Target, an HPt domain-containing protein from Lachnospiraceae: MSMVDELKELGANVDEAMQRFMNNAALYEKMLKKLPNMMKGKQVMEAIETGNIDGAIEIAHTLKGVLGNLSITPLYEAYTDIVALLRQNDMEKAKSILENSFPVEEKVAACIEKYQ

Starting binder, a nanobody: QVQLVESGGGLVQAGGSLRLSCAASGFTSDLYVMYWYRQAPGKEREWVAAIKSGSGSTRYADSVKGRFTISRDNAKNTVYLQMNSLKPEDTAVYYCNVLEYPRGGRARDYWGQGTQVTVSA

Co-folded model of the target and the binder:
């Protein structure tokens, strides 16, 4: 089973990614290999808990863009919701979605690191 | 579809107690968080309390800690908010809310229609 096949099982939209990367699987995999270093969900949580809501939004919005670019759909959707809730000052619900996303973040990162 | 029906609101004198109920149905997942929110006239809606489906762990806004208790009756799929030592500033429409985490899907957000609580001096 390839890295991309395994990520597809975790919910990655590989067909969307191939369209975006012009069917260049090597380029897609190269960009995926950078994702674990960019996975900053815990830093979003810390920013919320210390009252740095603008910082939390900035980090979460950046991560939403990266995850969308790489077609990691379940995490992209989670961060889309997190950004919207933070902008509405609903910190408790944003934290709940963020906490629920951590196991998926870990599985995605572990999957990619296995193929480094 | 998750459906939520609140009840138990009413008029009470300061220092009194009320118990709100939220009957819930239509869950498609065993992973969810149930919340109480409230909205006073002219103010934004604010979070009051939360209870997780699995662990049953609870959290409270600072303004209600020690006075309000959230609890569940799993047999009836009902969440309660016991409100003690009520103050006029607790006057608001109280909303039941569920954030459900379907497996393999996006979190879903469901709201009840609210129940009025009025605390007179």

The site is mostly helical, running from target Pro74 to Val104. At the start, binder Tyr35, Tyr37, Asn97, Leu99 and Asp109 surround target Lys93, while binder Lys52, Arg59 and Arg106 form salt bridges with target Glu99, Glu92 and Asp81, respectively. Numbering is sequential along each chain and follows no antibody scheme. All structures and outcomes here are computed, not measured.

## Variant 1

Problem: What does Tyr101 to Asn do in the binder's CDR3?

Solution: Predicted binding is improved, making this the running best. Asn keeps the hydrogen bonds to target Ser96, loses one to Ile97's backbone and adds one from its own backbone to Asn100. The smaller residue may let the loop settle, since binder Gly105 gains a backbone hydrogen bond with target Pro74.

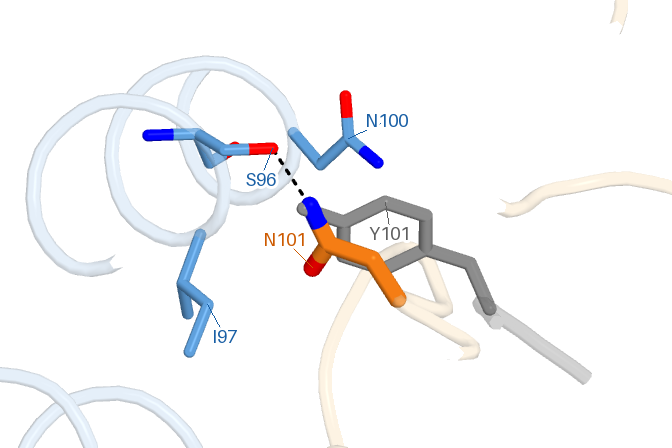
Tyr101 to Asn, with the old side chain gray, the new one orange and target Ser96, Ile97 and Asn100 blue. Here and below, any dashes link polar atoms that lie close in one sampled model; the text follows the consensus of the predictions, so the two can differ.

## Variant 2

Problem: How does Val33 to Thr fare with Asn101 to Lys?

Solution: The calculation strongly disfavors the pair. Binder position 33 only grazes target Ser96 either way. Lys101 loses the hold on target Ser96, Ile97 and Asn100, making this long, charged side chain the likelier cause.

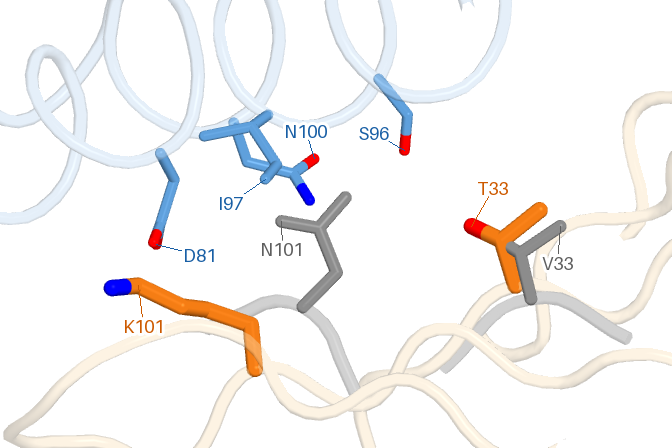
Asn101 to Lys and Val33 to Thr, with target Asp81, Ser96, Ile97 and Asn100.

## Variant 3

Problem: What about Asn97 to Ser with Asn101 to Thr?

Solution: The pair is favored and carried forward. Ser97 preserves the hydrogen bond to target Lys93. Thr101 gives up bonding to target Ser96 but engages Asn100 through both side chain and backbone. Either substitution could account for the gain.

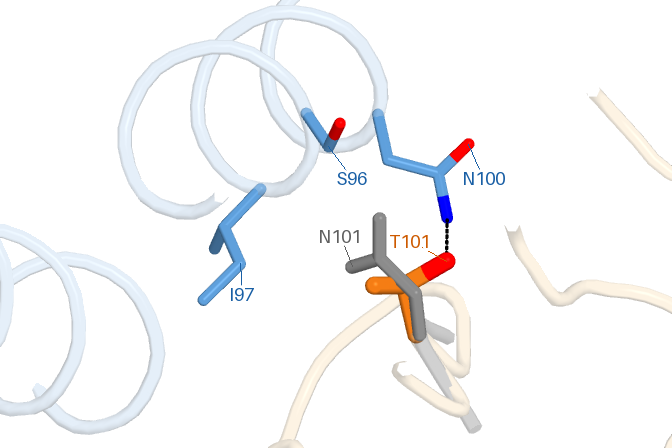
Asn101 to Thr beside target Ser96, Ile97 and Asn100.

## Variant 4

Problem: What follows from Thr101 to Gly and Arg106 to Asn?

Solution: Predicted binding is greatly reduced. Gly101 loses the hydrogen bonds to target Asn100, and neutral Asn106 loses the salt bridge to target Asp81, probably loosening CDR3 at both points.

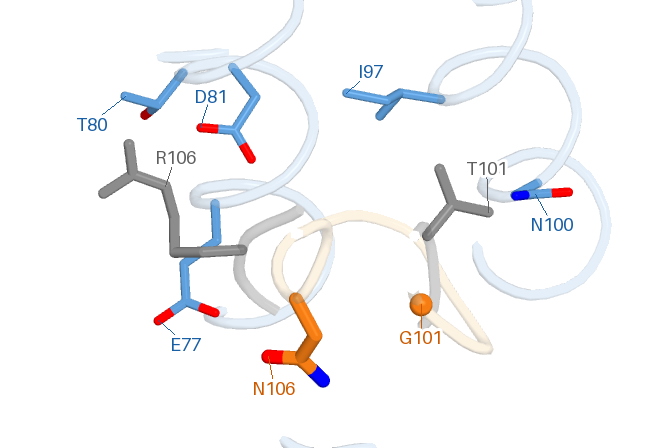
Arg106 to Asn and Thr101 to Gly, with target Glu77, Asp81 and Asn100.

## Variant 5

Problem: Do Val33 to Gln and Leu99 to Tyr help or hurt?

Solution: They are expected to hurt considerably. Gln33 gains a hydrogen bond to target Ser96 and Tyr99 reaches target Leu85, but the backbone bond to target Pro74 disappears. The added bulk may displace the loop.

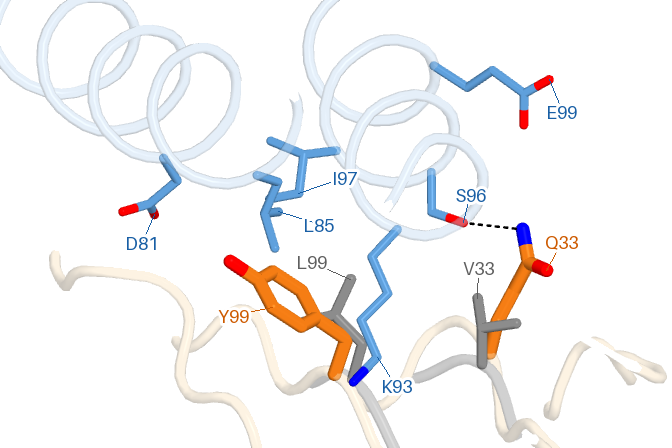
Leu99 to Tyr and Val33 to Gln, with target Leu85, Lys93, Ser96 and Ile97.

## Variant 6

Problem: What does Gly105 to Asn do alone?

Solution: Predicted binding is essentially unchanged, and the running best keeps Gly. Backbone bonds to target Pro74 and Asn100 are lost, perhaps offset by new contacts such as a hydrogen bond from binder Glu44 to target Asn89.

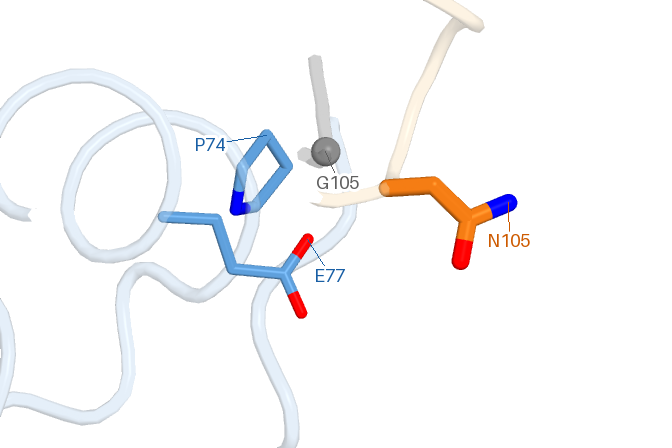
Gly105 to Asn beside target Pro74 and Glu77.

## Variant 7

Problem: How does Arg59 to Tyr combine with Gly105 to Pro?

Solution: The combination is heavily disfavored. Tyr59 forfeits the salt bridge to target Glu92. Rigid Pro105 rests against target Pro74 and Glu77 but has no backbone NH to donate, and the bonds to target Pro74 and Asn100 vanish.

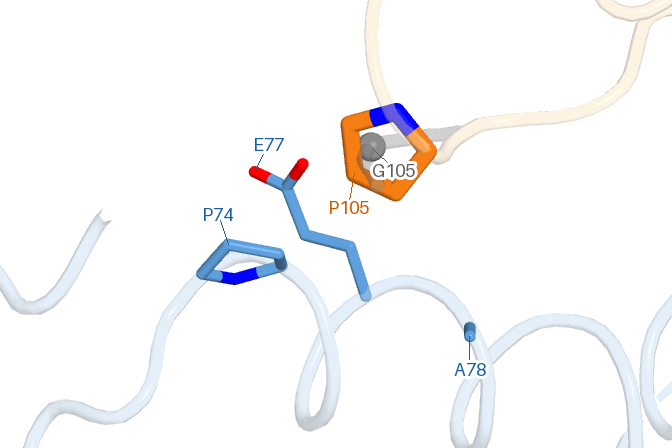
Gly105 to Pro beside target Pro74, Glu77 and Ala78.

## Variant 8

Problem: What is the effect of Ser97 to Gln?

Solution: It sharply reduces predicted binding. Gln lies against target Lys93 without the hydrogen bond Ser made, and binder Tyr37 and Asp109 lose some packing. It is probably too long for this crowded spot.

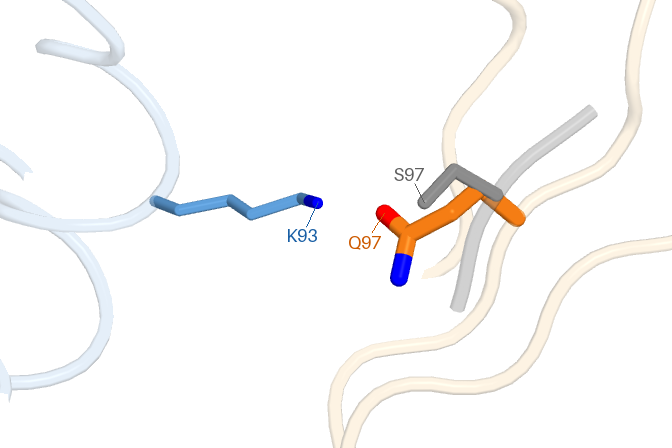
Ser97 to Gln beside target Lys93.

## Variant 9

Problem: What happens with Leu99 to Gly and Gly105 to Tyr?

Solution: Predicted binding falls steeply, and no reliable complex emerges. Removing the leucine that covered target Lys93 and Ile97 may contribute, as may crowding near target Pro74.

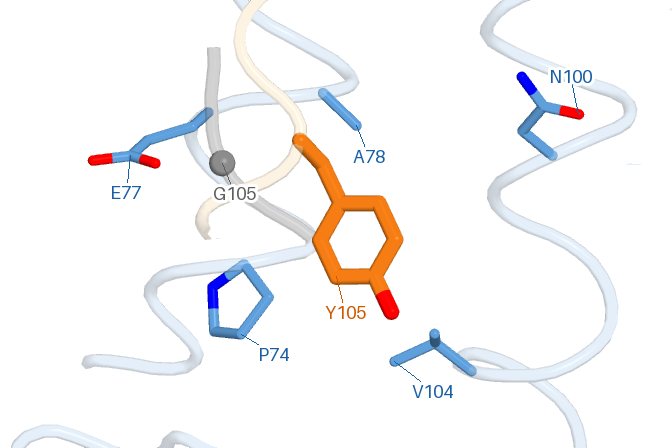
Gly105 to Tyr, with target Pro74, Glu77 and Asn100.

## Variant 10

Problem: How do Leu99 to Arg and Arg106 to Lys fare?

Solution: The pair is strongly disfavored, and the binder's placement is uncertain. Arg99 would put positive charge beside target Lys93 in place of nonpolar packing, a plausible but unisolated cause.

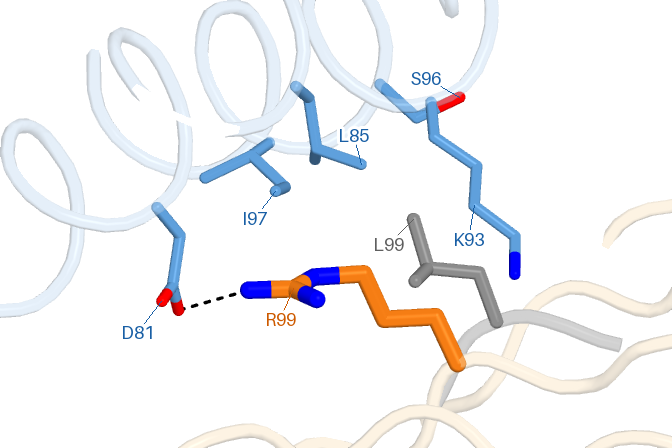
Leu99 to Arg, with target Leu85, Lys93 and Ile97.

## Variant 11

Problem: What comes of Ser97 to Thr with Arg106 to His?

Solution: Predicted binding improves, and both enter the running best. Thr97 retains the hydrogen bond to target Lys93. His106 trades the salt bridge with target Asp81 for a hydrogen bond and lies against Thr80 as well as Glu77 and Asp81. Its ring may fit this helix well, though neither substitution is tested alone.

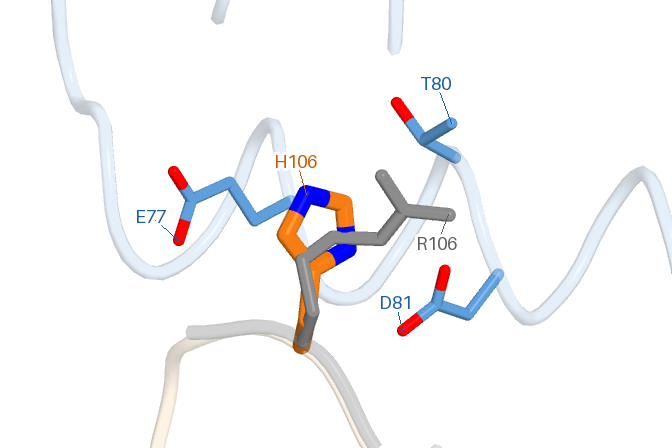
Arg106 to His beside target Glu77, Thr80 and Asp81.

## Variant 12

Problem: What if Lys52 to Tyr accompanies Gly105 to Asn?

Solution: This is expected to hurt badly. Tyr52 replaces the salt bridge to target Glu99 with hydrogen bonds to Glu99 and Ser96, while binder Asn105 bonds to target Glu77 instead of Pro74. Since Asn105 was tolerated earlier, the lost charge is the likelier cause.

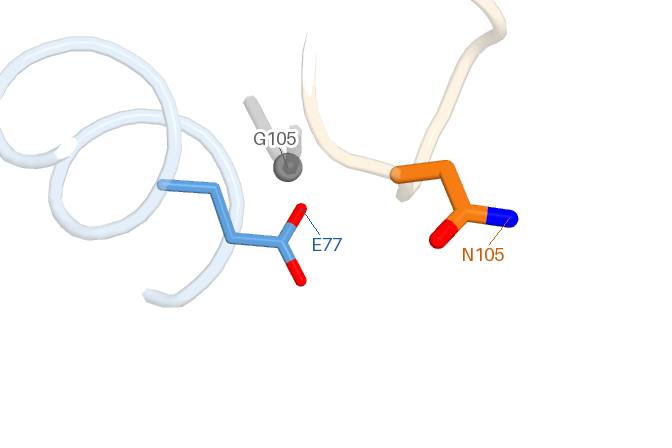
Gly105 to Asn beside target Glu77, with the old binder laid onto the new pose.

## Variant 13

Problem: How does Thr101 to Pro compare?

Solution: Predicted binding is reduced. Proline has neither a hydroxyl nor a backbone NH, which likely explains the lost hydrogen bonds to target Asn100. Binder Gly105 also switches from target Pro74 to Glu77.

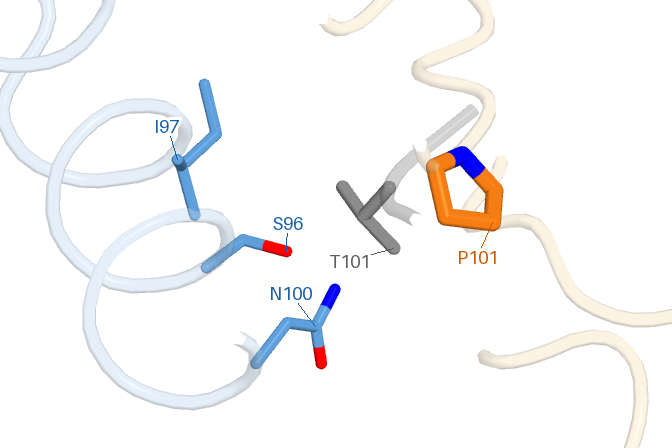
Thr101 to Pro beside target Ser96, Ile97 and Asn100.

## Variant 14

Problem: What do Tyr35 to His and Gly105 to Leu do together?

Solution: The calculation heavily disfavors them and yields no dependable structure. Tyr35 had engaged target Lys93 and Ser96, and binder Gly105 had bonded to target Pro74, but which change matters more is unclear.

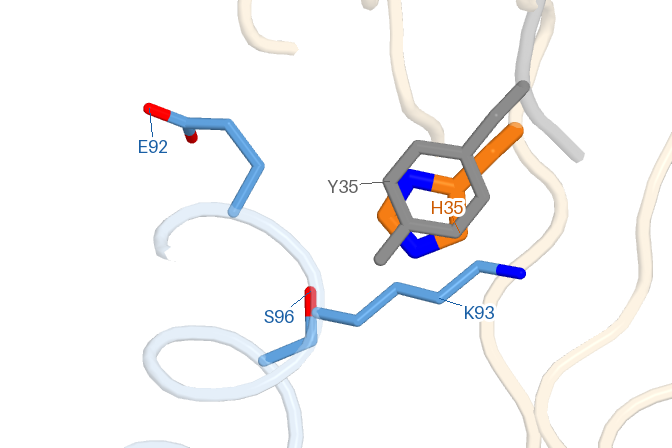
Tyr35 to His, with target Glu92, Lys93 and Ser96.

## Variant 15

Problem: What about Leu99 to Phe with Arg103 to Leu?

Solution: The pair is disfavored. Phe99 adds contact with target Leu85 and Ser96, while binder Thr101 loses its packing against that serine, possibly through crowding. Binder position 103 stays peripheral.

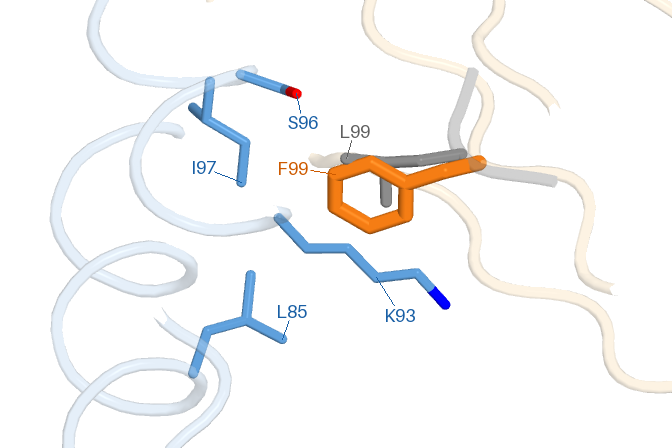
Leu99 to Phe among target Leu85, Lys93, Ser96 and Ile97.

## Variant 16

Problem: What results from Tyr35 to Phe and Leu99 to Val?

Solution: Predicted binding is much reduced. Val99 still meets target Lys93 and Ile97, but binder Phe35 lacks the hydroxyl that bonded to target Ser96, and binder Thr101 loses its backbone bond to target Asn100. Added packing apparently cannot compensate.

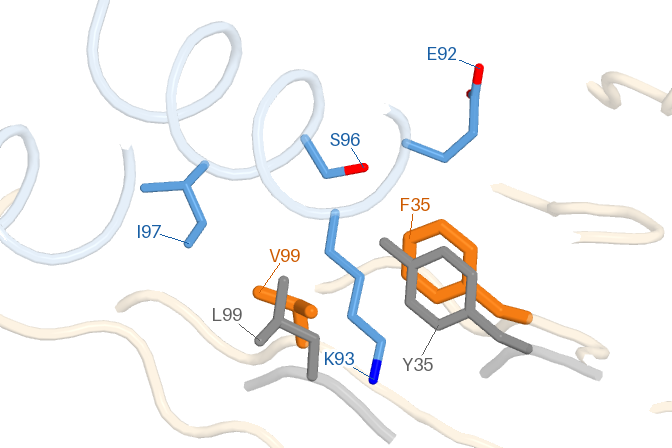
Tyr35 to Phe and Leu99 to Val, with target Glu92, Lys93, Ser96 and Ile97.

## Variant 17

Problem: How do Gly104 to Leu and Gly105 to Glu affect the binder?

Solution: They are expected to hurt greatly. The binder docks differently, with Leu104 against target Met31, Val66 and Leu70, and Glu105 against target Thr62 instead of Pro74. The earlier loop shape may depend on glycine's flexibility.

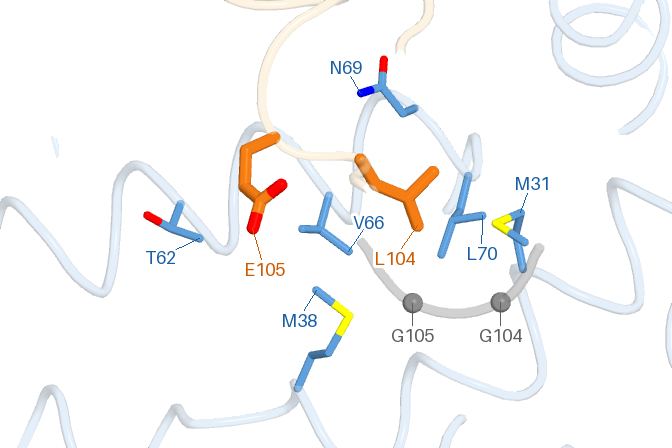
Gly104 to Leu and Gly105 to Glu near target Met31, Thr62, Val66 and Leu70, with the old binder laid onto the new pose.

## Variant 18

Problem: What happens with Gly105 to Ser and Asp109 to Leu?

Solution: The pair is strongly disfavored, with no trustworthy binding geometry. Leu cannot replace Asp109's salt bridge to target Lys93, a likely cost, though binder Ser105 may contribute too.

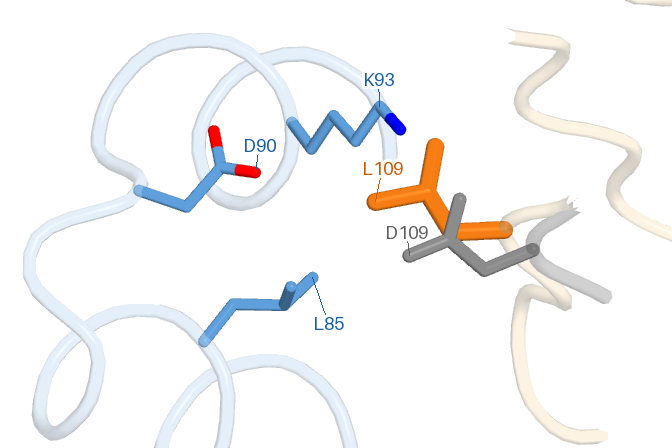
Asp109 to Leu near target Leu85, Asp90 and Lys93, with the variant laid onto the earlier design's pose.

## What the target wants

The overall best is variant 11: QVQLVESGGGLVQAGGSLRLSCAASGFTSDLYVMYWYRQAPGKEREWVAAIKSGSGSTRYADSVKGRFTISRDNAKNTVYLQMNSLKPEDTAVYYCTVLETPRGGHARDYWGQGTQVTVSA

It differs from the start by Asn97 to Thr, Tyr101 to Thr and Arg106 to His. Its predicted binding is greatly improved, and its interface is modelled with confidence.

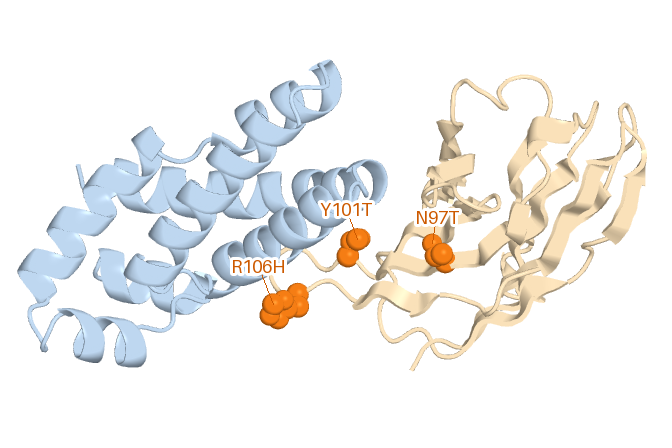
The final complex, with the target pale blue, the binder pale orange and side chains that differ from the start as orange spheres.

The predictions favor enclosing target Lys93 with a small hydrogen-bonding residue at binder position 97, leucine at 99, aspartate at 109 and tyrosines at 35 and 37, whose hydroxyls reach target Ser96 and Asp90. They also favor keeping binder Lys52 and Arg59 opposite target Glu99 and Glu92. Along CDR3, they prefer a short polar residue at 101 for target Asn100, glycines at 104 and 105 near target Pro74, and a side chain at 106, such as histidine, that both packs against and bonds to target Asp81.

The calculation argues against glutamine at binder position 97 and proline at 101. On the weaker evidence of paired substitutions, it also disfavors resizing Leu99, replacing Tyr35 or both loop glycines, and removing the charges at 52, 59 or 109.